# Nanobody edits against a Kingella oralis antitoxin

The target was the Xre family antitoxin component of a toxin-antitoxin system from Kingella oralis.

Target sequence: MATRKATMPPLKPIRNEAEYRAALAVLSRFFDSNPDAASQESSDYHEALAALVEQYEAAHYPINDRP

Starting nanobody, numbered sequentially along the chain: QVQLVESGGGSVQAGGSLRLSCAASGNTLSGYYVGWFRQAPGKEREGVAALRVYTGKTYYADSVKGRFTVSLDNAKNTVYLQMNSLKPEDTALYYCAAAPMDSPGYFLRPEGYDYWGQGTQVTVSA

Folding the sequences together gives this model.
């Protein structure tokens, strides 16, 4: 059962780990569901969501193997 | 499921260049992040460079910044590591690895990656 609009929660800043993990799951589902066939609305949504994910990662997942 | 095969390793003198390839099959890389790792004898596997394929964002270890460049050819489903200004310290077995986007962003940490190639040897002589 594909209810694509029902699985695109509103875009908003990612504030915590639970929201981050939920955003990752949404992106993963998009790529599992044939993104080349996605509507423009869906493609634009997931591109924007990826940007929010990357903003959270820059603050919470540093690449330099801290501490 | 994705399968990864590295190629392009070899021997080169210090100051030289090599380009490694990581060809993927079984799935497109667009839903993955891809990392390059290396392991020298007697040392732990370390992250070198990574790419979030969907956005094109790249990450580099400080030891290779300005010398190595990761890139993608979508049509060939292949990620490259261009290695310039090679040093003897770059001698190692190089691996590519992939993780689906539902994994947290442990870009240069090997424990964040699910799929691994068999490796390609790079040897840099003084």
């Amino acid at each position: 059962m594909a209810t694509r609009k029902a699985t695109m929660p509103p875009l908003k800043p990612i504030r915590n780990e639970a929201e981050y993990r939920a955003a990752l799951a949404v992106l993963s589902r998009f790529f599992d569901s044939n993104p080349d066939a996605a509507s423009q609305e869906s493609s634009d949504y997931h591109e924007a969501l990826a940007a929010l994910v990357e903003q959270y990662e820059a603050a919470h997942y540093p690449i330099n193997d801290r501490p | 499921q994705v399968q990864l095969v590295e190629s392009g390793g070899g021997s080169v003198q210090a100051g030289g260049s090599l380009r490694l390839s990581c060809a993927a099959s079984g799935n497109t890389l667009s839903g993955y992040y891809v990392g390059w790792f290396r392991q020298a004898p007697g040392k732990e596997r370390e992250g070198v460079a990574a790419l979030r394929v969907y956005t094109g964002k790249t990450y580099y270890a400080d030891s290779v910044k300005g010398r190595f460049t990761v890139s993608l050819d979508n049509a060939k489903n292949t990620v490259y590591l261009q290695m310039n200004s090679l040093k003897p310290e770059d001698t190692a077995l190089y691996y590519c690895a992939a993780a689906p986007m539902d994994s947290p962003g442990y870009f240069l940490r090997p424990e964040g990656y699910d799929y691994w190639g068999q490796g390609t040897q790079v040897t840099v002589s003084a």

All structures and effects on binding are a prediction model's estimates, presumably reasonable but never measured.

## 1. Gly105Ile + Tyr106Arg

The CDR3 mutant Gly105Ile + Tyr106Arg was predicted to bind worse than the starting design, the first incumbent. The backbone of Gly105 had hydrogen-bonded to target Tyr20, and Tyr106 had rested against target Tyr61. The mutant could not be placed reliably; added bulk or the lost ring might have been responsible.

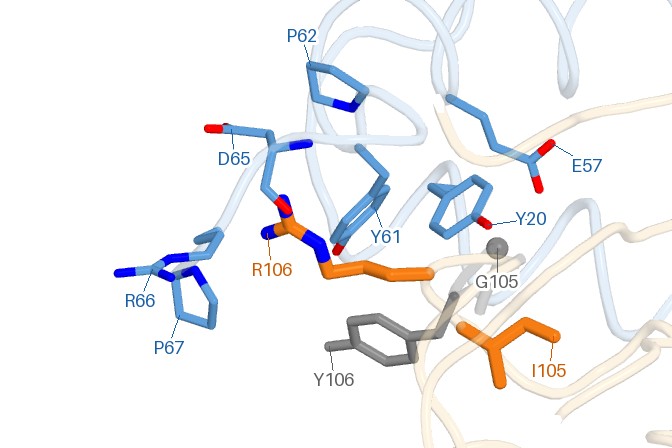
Gly105Ile + Tyr106Arg near target Tyr20, Glu57 and Tyr61, with old side chains gray, new ones orange and target residues blue. The close-ups each come from a single predicted structure, whose polar contacts are dashed; the discussion ignores those that don't recur across predictions.

## 2. Gly31Ile + Pro104His

With Gly31Ile + Pro104His, predicted binding was far worse. Gly31 in CDR1 had only grazed target Phe31, while Pro104 in CDR3 had sat against target Arg21 and Tyr61. No dependable binding mode emerged, perhaps because one or both larger side chains lacked room.

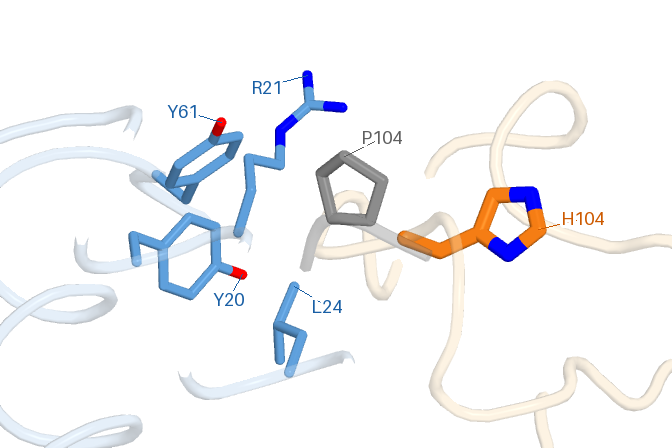
Pro104His, overlaid on the incumbent's pose, near target Arg21 and Tyr61.

## 3. Ser103Gly + Arg109Lys

Ser103Gly + Arg109Lys was expected to bind worse. Both CDR3 residues had been peripheral, Ser103 brushing target Tyr20 and Leu24, and Arg109 target Asp65. The mutant's placement was uncertain, and such light contacts did not explain the loss.

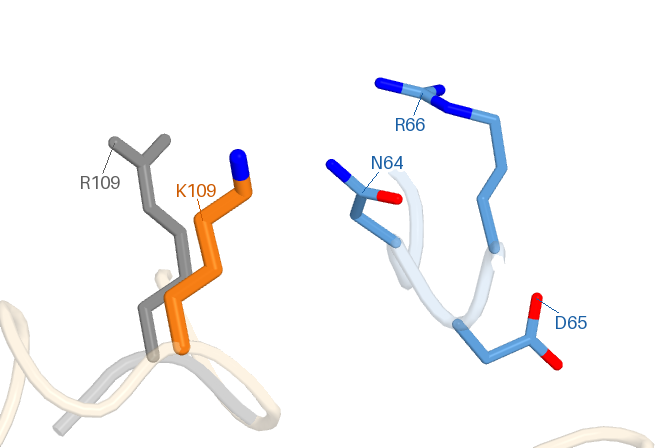
Arg109Lys near target Asn64, Asp65 and Arg66.

## 4. Leu108Phe

Leu108Phe made predicted binding worse. Leu108 in CDR3 had just reached target Ile63, and the mutant had no trustworthy pose. A larger, rigid ring may have fitted this edge poorly.

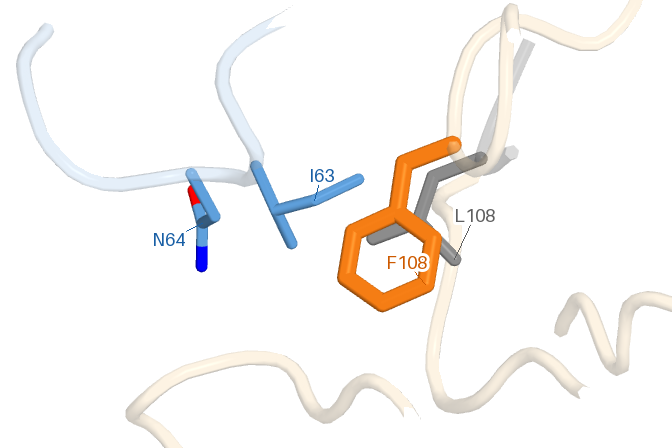
Leu108Phe beside target Ile63 and Asn64.

## 5. Lys57Tyr

Lys57Tyr, in CDR2, was predicted to bind worse. Lysine had lain against target Glu54, whereas the tyrosine's contacts could not be established. A flexible, positive side chain plausibly suited that acidic neighbour better than a neutral ring.

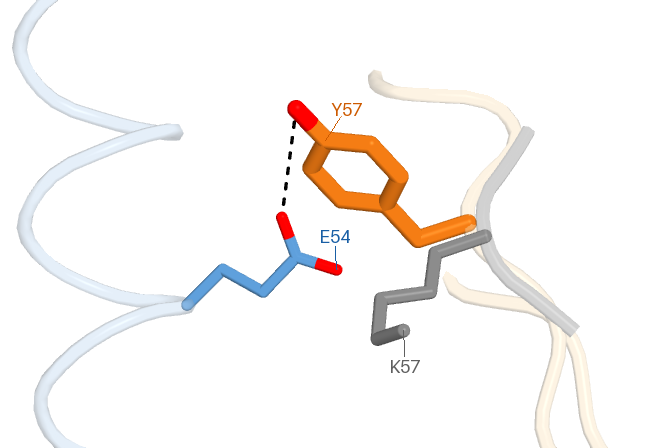
Lys57Tyr beside target Glu54.

## 6. Ser30Arg

Ser30Arg was predicted to bind better and became the incumbent. Serine at this CDR1 position had contacted target Phe31. Arginine kept that contact and added a salt bridge to target Asp36, so its reach and charge probably supplied the gain.

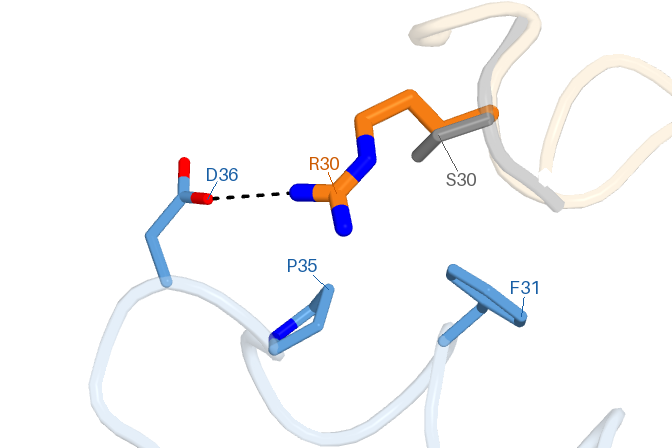
Ser30Arg with target Phe31, Pro35 and Asp36.

## 7. Leu108Phe + Arg109Gly

Adding Leu108Phe + Arg109Gly left modelled binding far worse. In the incumbent, Leu108 leaned on target Ile63 and Arg109 had no consistent partner. The mutant could not be positioned with confidence; glycine may have loosened CDR3 while the ring fitted badly.

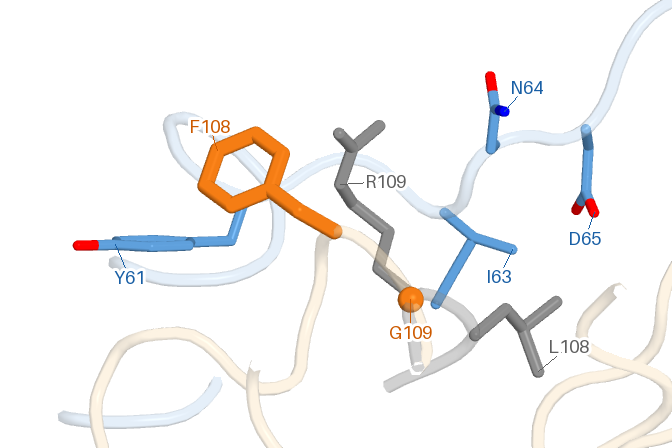
Leu108Phe + Arg109Gly, overlaid on the incumbent's pose, near target Ile63 and Asp65.

## 8. Arg30Leu + Tyr59Trp

For Arg30Leu + Tyr59Trp, the prediction was worse binding. Leu30 still met target Phe31 but could not form the salt bridge to Asp36. In CDR2, Trp59 contacted target Asn64, whereas tyrosine had contacted Ile63. Binder Tyr33 also lost a hydrogen bond to target Glu57, and binder Pro104 and Tyr106 left target Tyr61. Neither edit could be blamed alone.

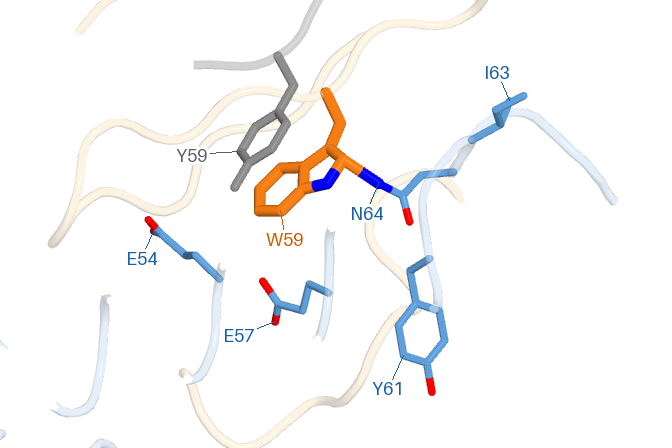
Tyr59Trp near target Glu57, Ile63 and Asn64.

## 9. Gly105Pro

The Gly105Pro mutant was expected to bind worse. Proline touched target Glu57, but glycine's backbone hydrogen bond to target Tyr20 was gone. Binder Asp102, Tyr106 and Phe107 lost their respective contacts with target Ser28, Tyr61 and Glu57, suggesting that proline's constrained backbone reshaped CDR3.

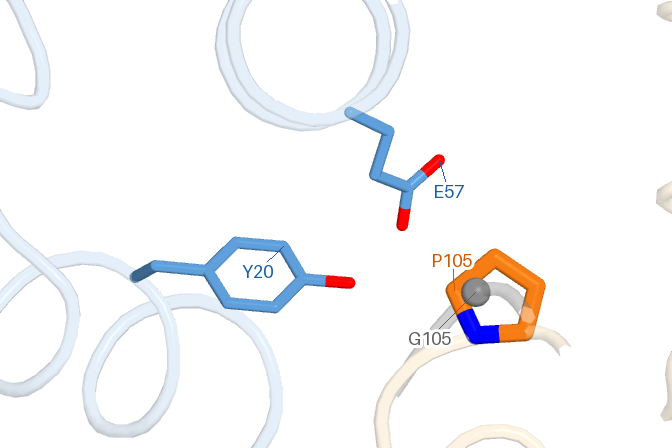
Gly105Pro with target Tyr20 and Glu57.

## 10. Pro104Val + Phe107Gly

Predicted binding was far worse after Pro104Val + Phe107Gly. Pro104 had met target Arg21 and Tyr61, and Phe107 had lain across target Glu57 and Ile63. No reliable complex emerged, possibly because CDR3 lost both rigidity and a large hydrophobic surface.

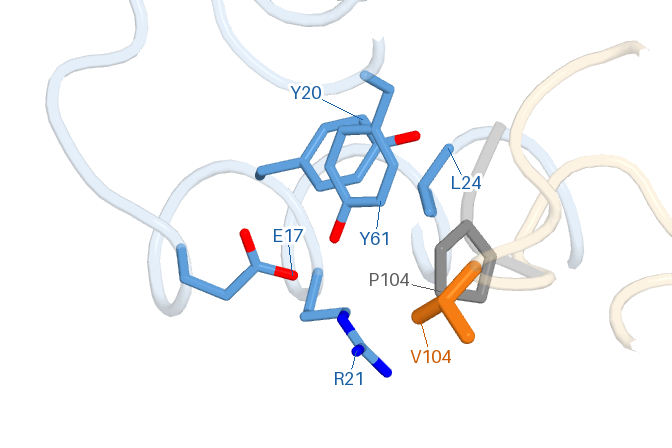
Pro104Val, overlaid on the incumbent's pose, near target Tyr20, Arg21 and Tyr61.

## 11. Ser103Asp

Ser103Asp was predicted to bind far worse. Serine had only skimmed target Tyr20 and Leu24, and the mutant's pose was unresolved, so contacts offered little explanation. A second negative charge beside binder Asp102 may have disturbed the loop or suited the acidic target poorly.

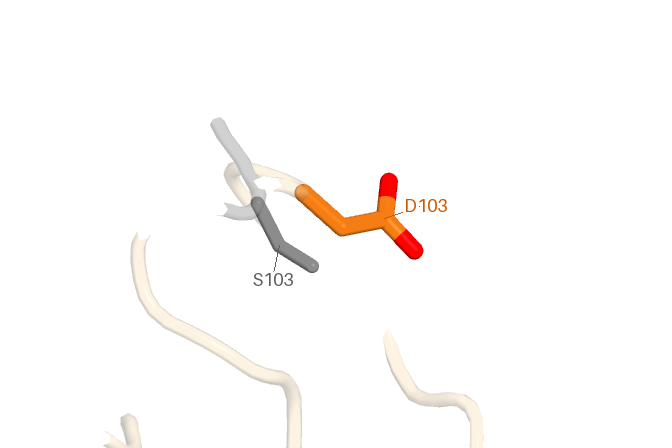
Ser103Asp, with no target residue close enough to draw.

## 12. Arg30Ser + Asp102Ser

Arg30Ser + Asp102Ser gave better predicted binding and became the incumbent. Ser30 kept its contact with target Phe31 without the salt bridge to Asp36. In CDR3, Asp102 had pressed on target Ser28, whereas Ser102 only brushed Leu24 and Ser28. Binder Tyr33 also lost its hydrogen bond to target Glu57.

These losses did not explain the gain. However, the mutant differed from the start only by Asp102Ser, which isolated that edit as favorable. Removing a charge near hydrophobic target Leu24 may have lowered the cost of shedding water.

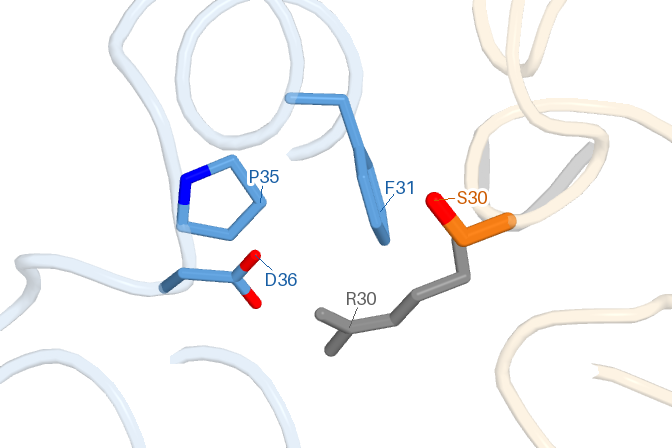
Arg30Ser with target Phe31, Pro35 and Asp36.

## 13. Tyr106His

With Tyr106His, the nanobody was predicted to bind worse. Histidine retained tyrosine's contact with target Tyr61, and binder Tyr33 regained its hydrogen bond to target Glu57. Contacts alone did not account for the decline, though a smaller, more polar ring may have been a poorer partner.

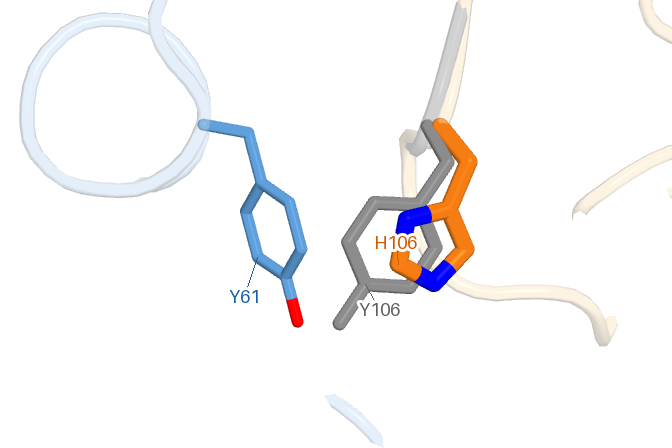
Tyr106His beside target Tyr61.

## 14. Tyr54Phe + Leu108Thr

Tyr54Phe + Leu108Thr made computed binding far worse. In CDR2, Phe54 stayed against target Phe31, His46, Glu47 and Ala50, but lost contact with Phe30 and, lacking the hydroxyl, the hydrogen bond to the Glu47 backbone. Thr108 touched target Tyr61 and Pro62 in addition to leucine's partner, Ile63.

Binder Ser30, Pro104 and Phe107 parted from target Phe31, Tyr61 and Ile63 respectively, although binder Tyr33 bonded to target Glu57. The missing hydroxyl was a plausible cause, but was never tested alone.

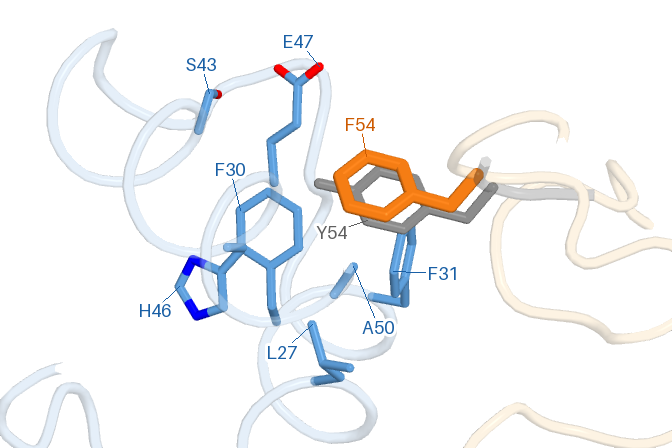
Tyr54Phe among target Phe30, Phe31, His46, Glu47 and Ala50.

## 15. Arg109His

Arg109His was predicted to bind about equally well and was not kept. Arginine had lacked a stable partner, while histidine touched target Asp65 and Arg66 and hydrogen-bonded to the Asp65 backbone. Binder Tyr106 also reached target Pro67. Contacts with this possibly mobile tail seemed to be worth little.

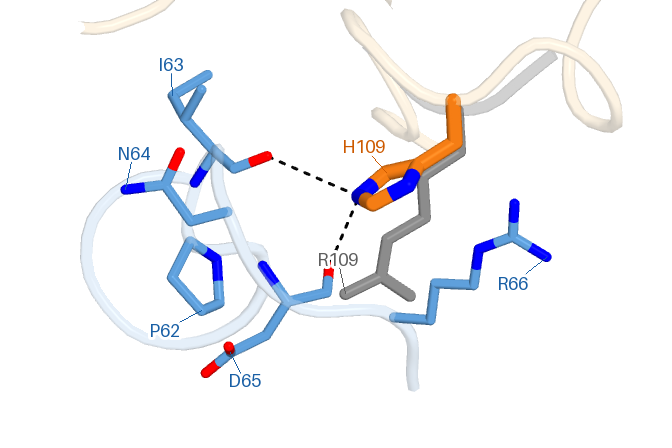
Arg109His near target Asn64, Asp65 and Arg66.

## 16. Ser30Arg + Ser103Asn

The Ser30Arg + Ser103Asn mutant was expected to bind better and became the incumbent. Arg30 stayed against target Phe31 and restored the salt bridge to Asp36, while Asn103, like serine, merely grazed target Leu24. Mutant 6 suggested that arginine drove the gain; asparagine's contribution was not isolated.

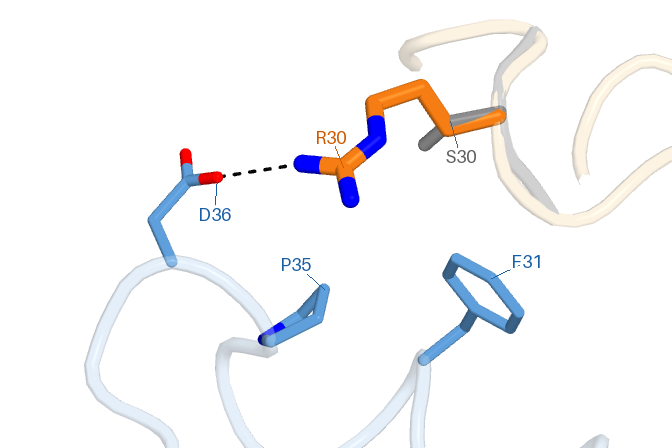
Ser30Arg beside target Phe31, Pro35 and Asp36.

## 17. Leu108Phe + Arg109Gly

On this incumbent, Leu108Phe + Arg109Gly was predicted to bind far worse. Leu108 had rested on target Ile63, and Arg109 had made no lasting contact. As in mutant 7, no credible pose emerged, so the intervening CDR3 edits had not made this pair tolerable.

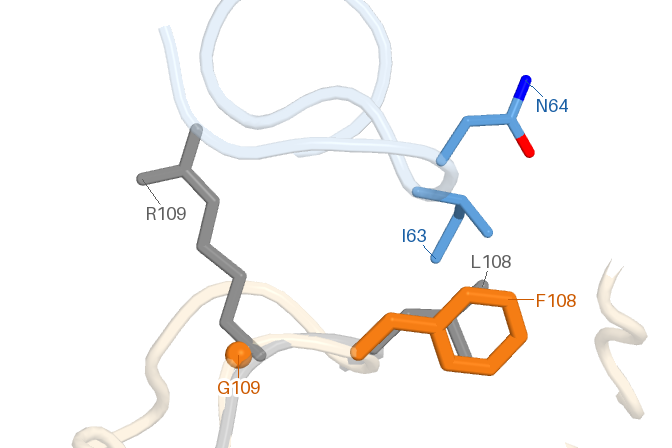
Leu108Phe + Arg109Gly near target Ile63 and Asn64.

## The best design and what the predictions favor

Mutant 16, carrying Ser30Arg + Asp102Ser + Ser103Asn, was best overall. It was predicted to bind far better than the start, with moderate confidence in its modelled interface.

Final sequence: QVQLVESGGGSVQAGGSLRLSCAASGNTLRGYYVGWFRQAPGKEREGVAALRVYTGKTYYADSVKGRFTVSLDNAKNTVYLQMNSLKPEDTALYYCAAAPMSNPGYFLRPEGYDYWGQGTQVTVSA

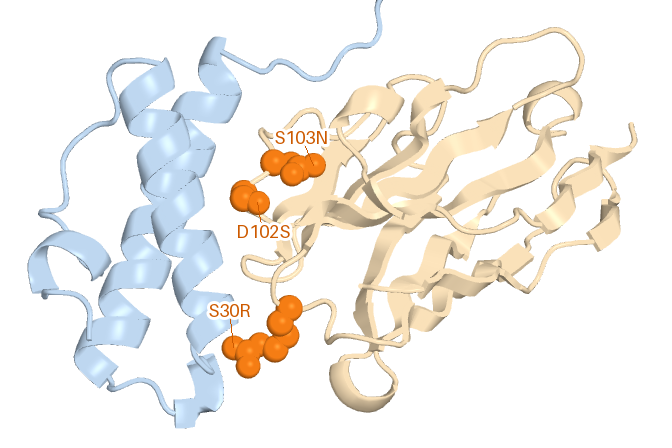
The final complex, with the target pale blue, the binder pale orange and side chains that differ from the start as orange spheres.

In CDR1, the predictions favored a long, positive side chain at position 30, reaching past target Phe31 to Asp36. In CDR2, they favored keeping Tyr54, with its ring against target Phe30, Phe31 and His46 and its hydrogen bond to the Glu47 backbone. Positive or polar binder residues, Arg52, Thr55 and Lys57, surrounded target Glu54, with Arg52 also bridging to target Glu57.

Nonpolar and aromatic side chains carried most of the rest: binder Met101 on target Leu27 and Phe31, binder Pro104 and Tyr106 on target Tyr61, and binder Tyr59, Phe107 and Leu108 on target Ile63. CDR3 fared best with glycine at 105, bonded to target Tyr20, and neutral polar residues at 102 and 103.

The predictions disfavored aspartate at binder positions 102 or 103, tyrosine at 57, and every mutant tried that altered positions 104 to 108, though several of those combined edits. Extra contacts with the target's tail brought no predicted benefit.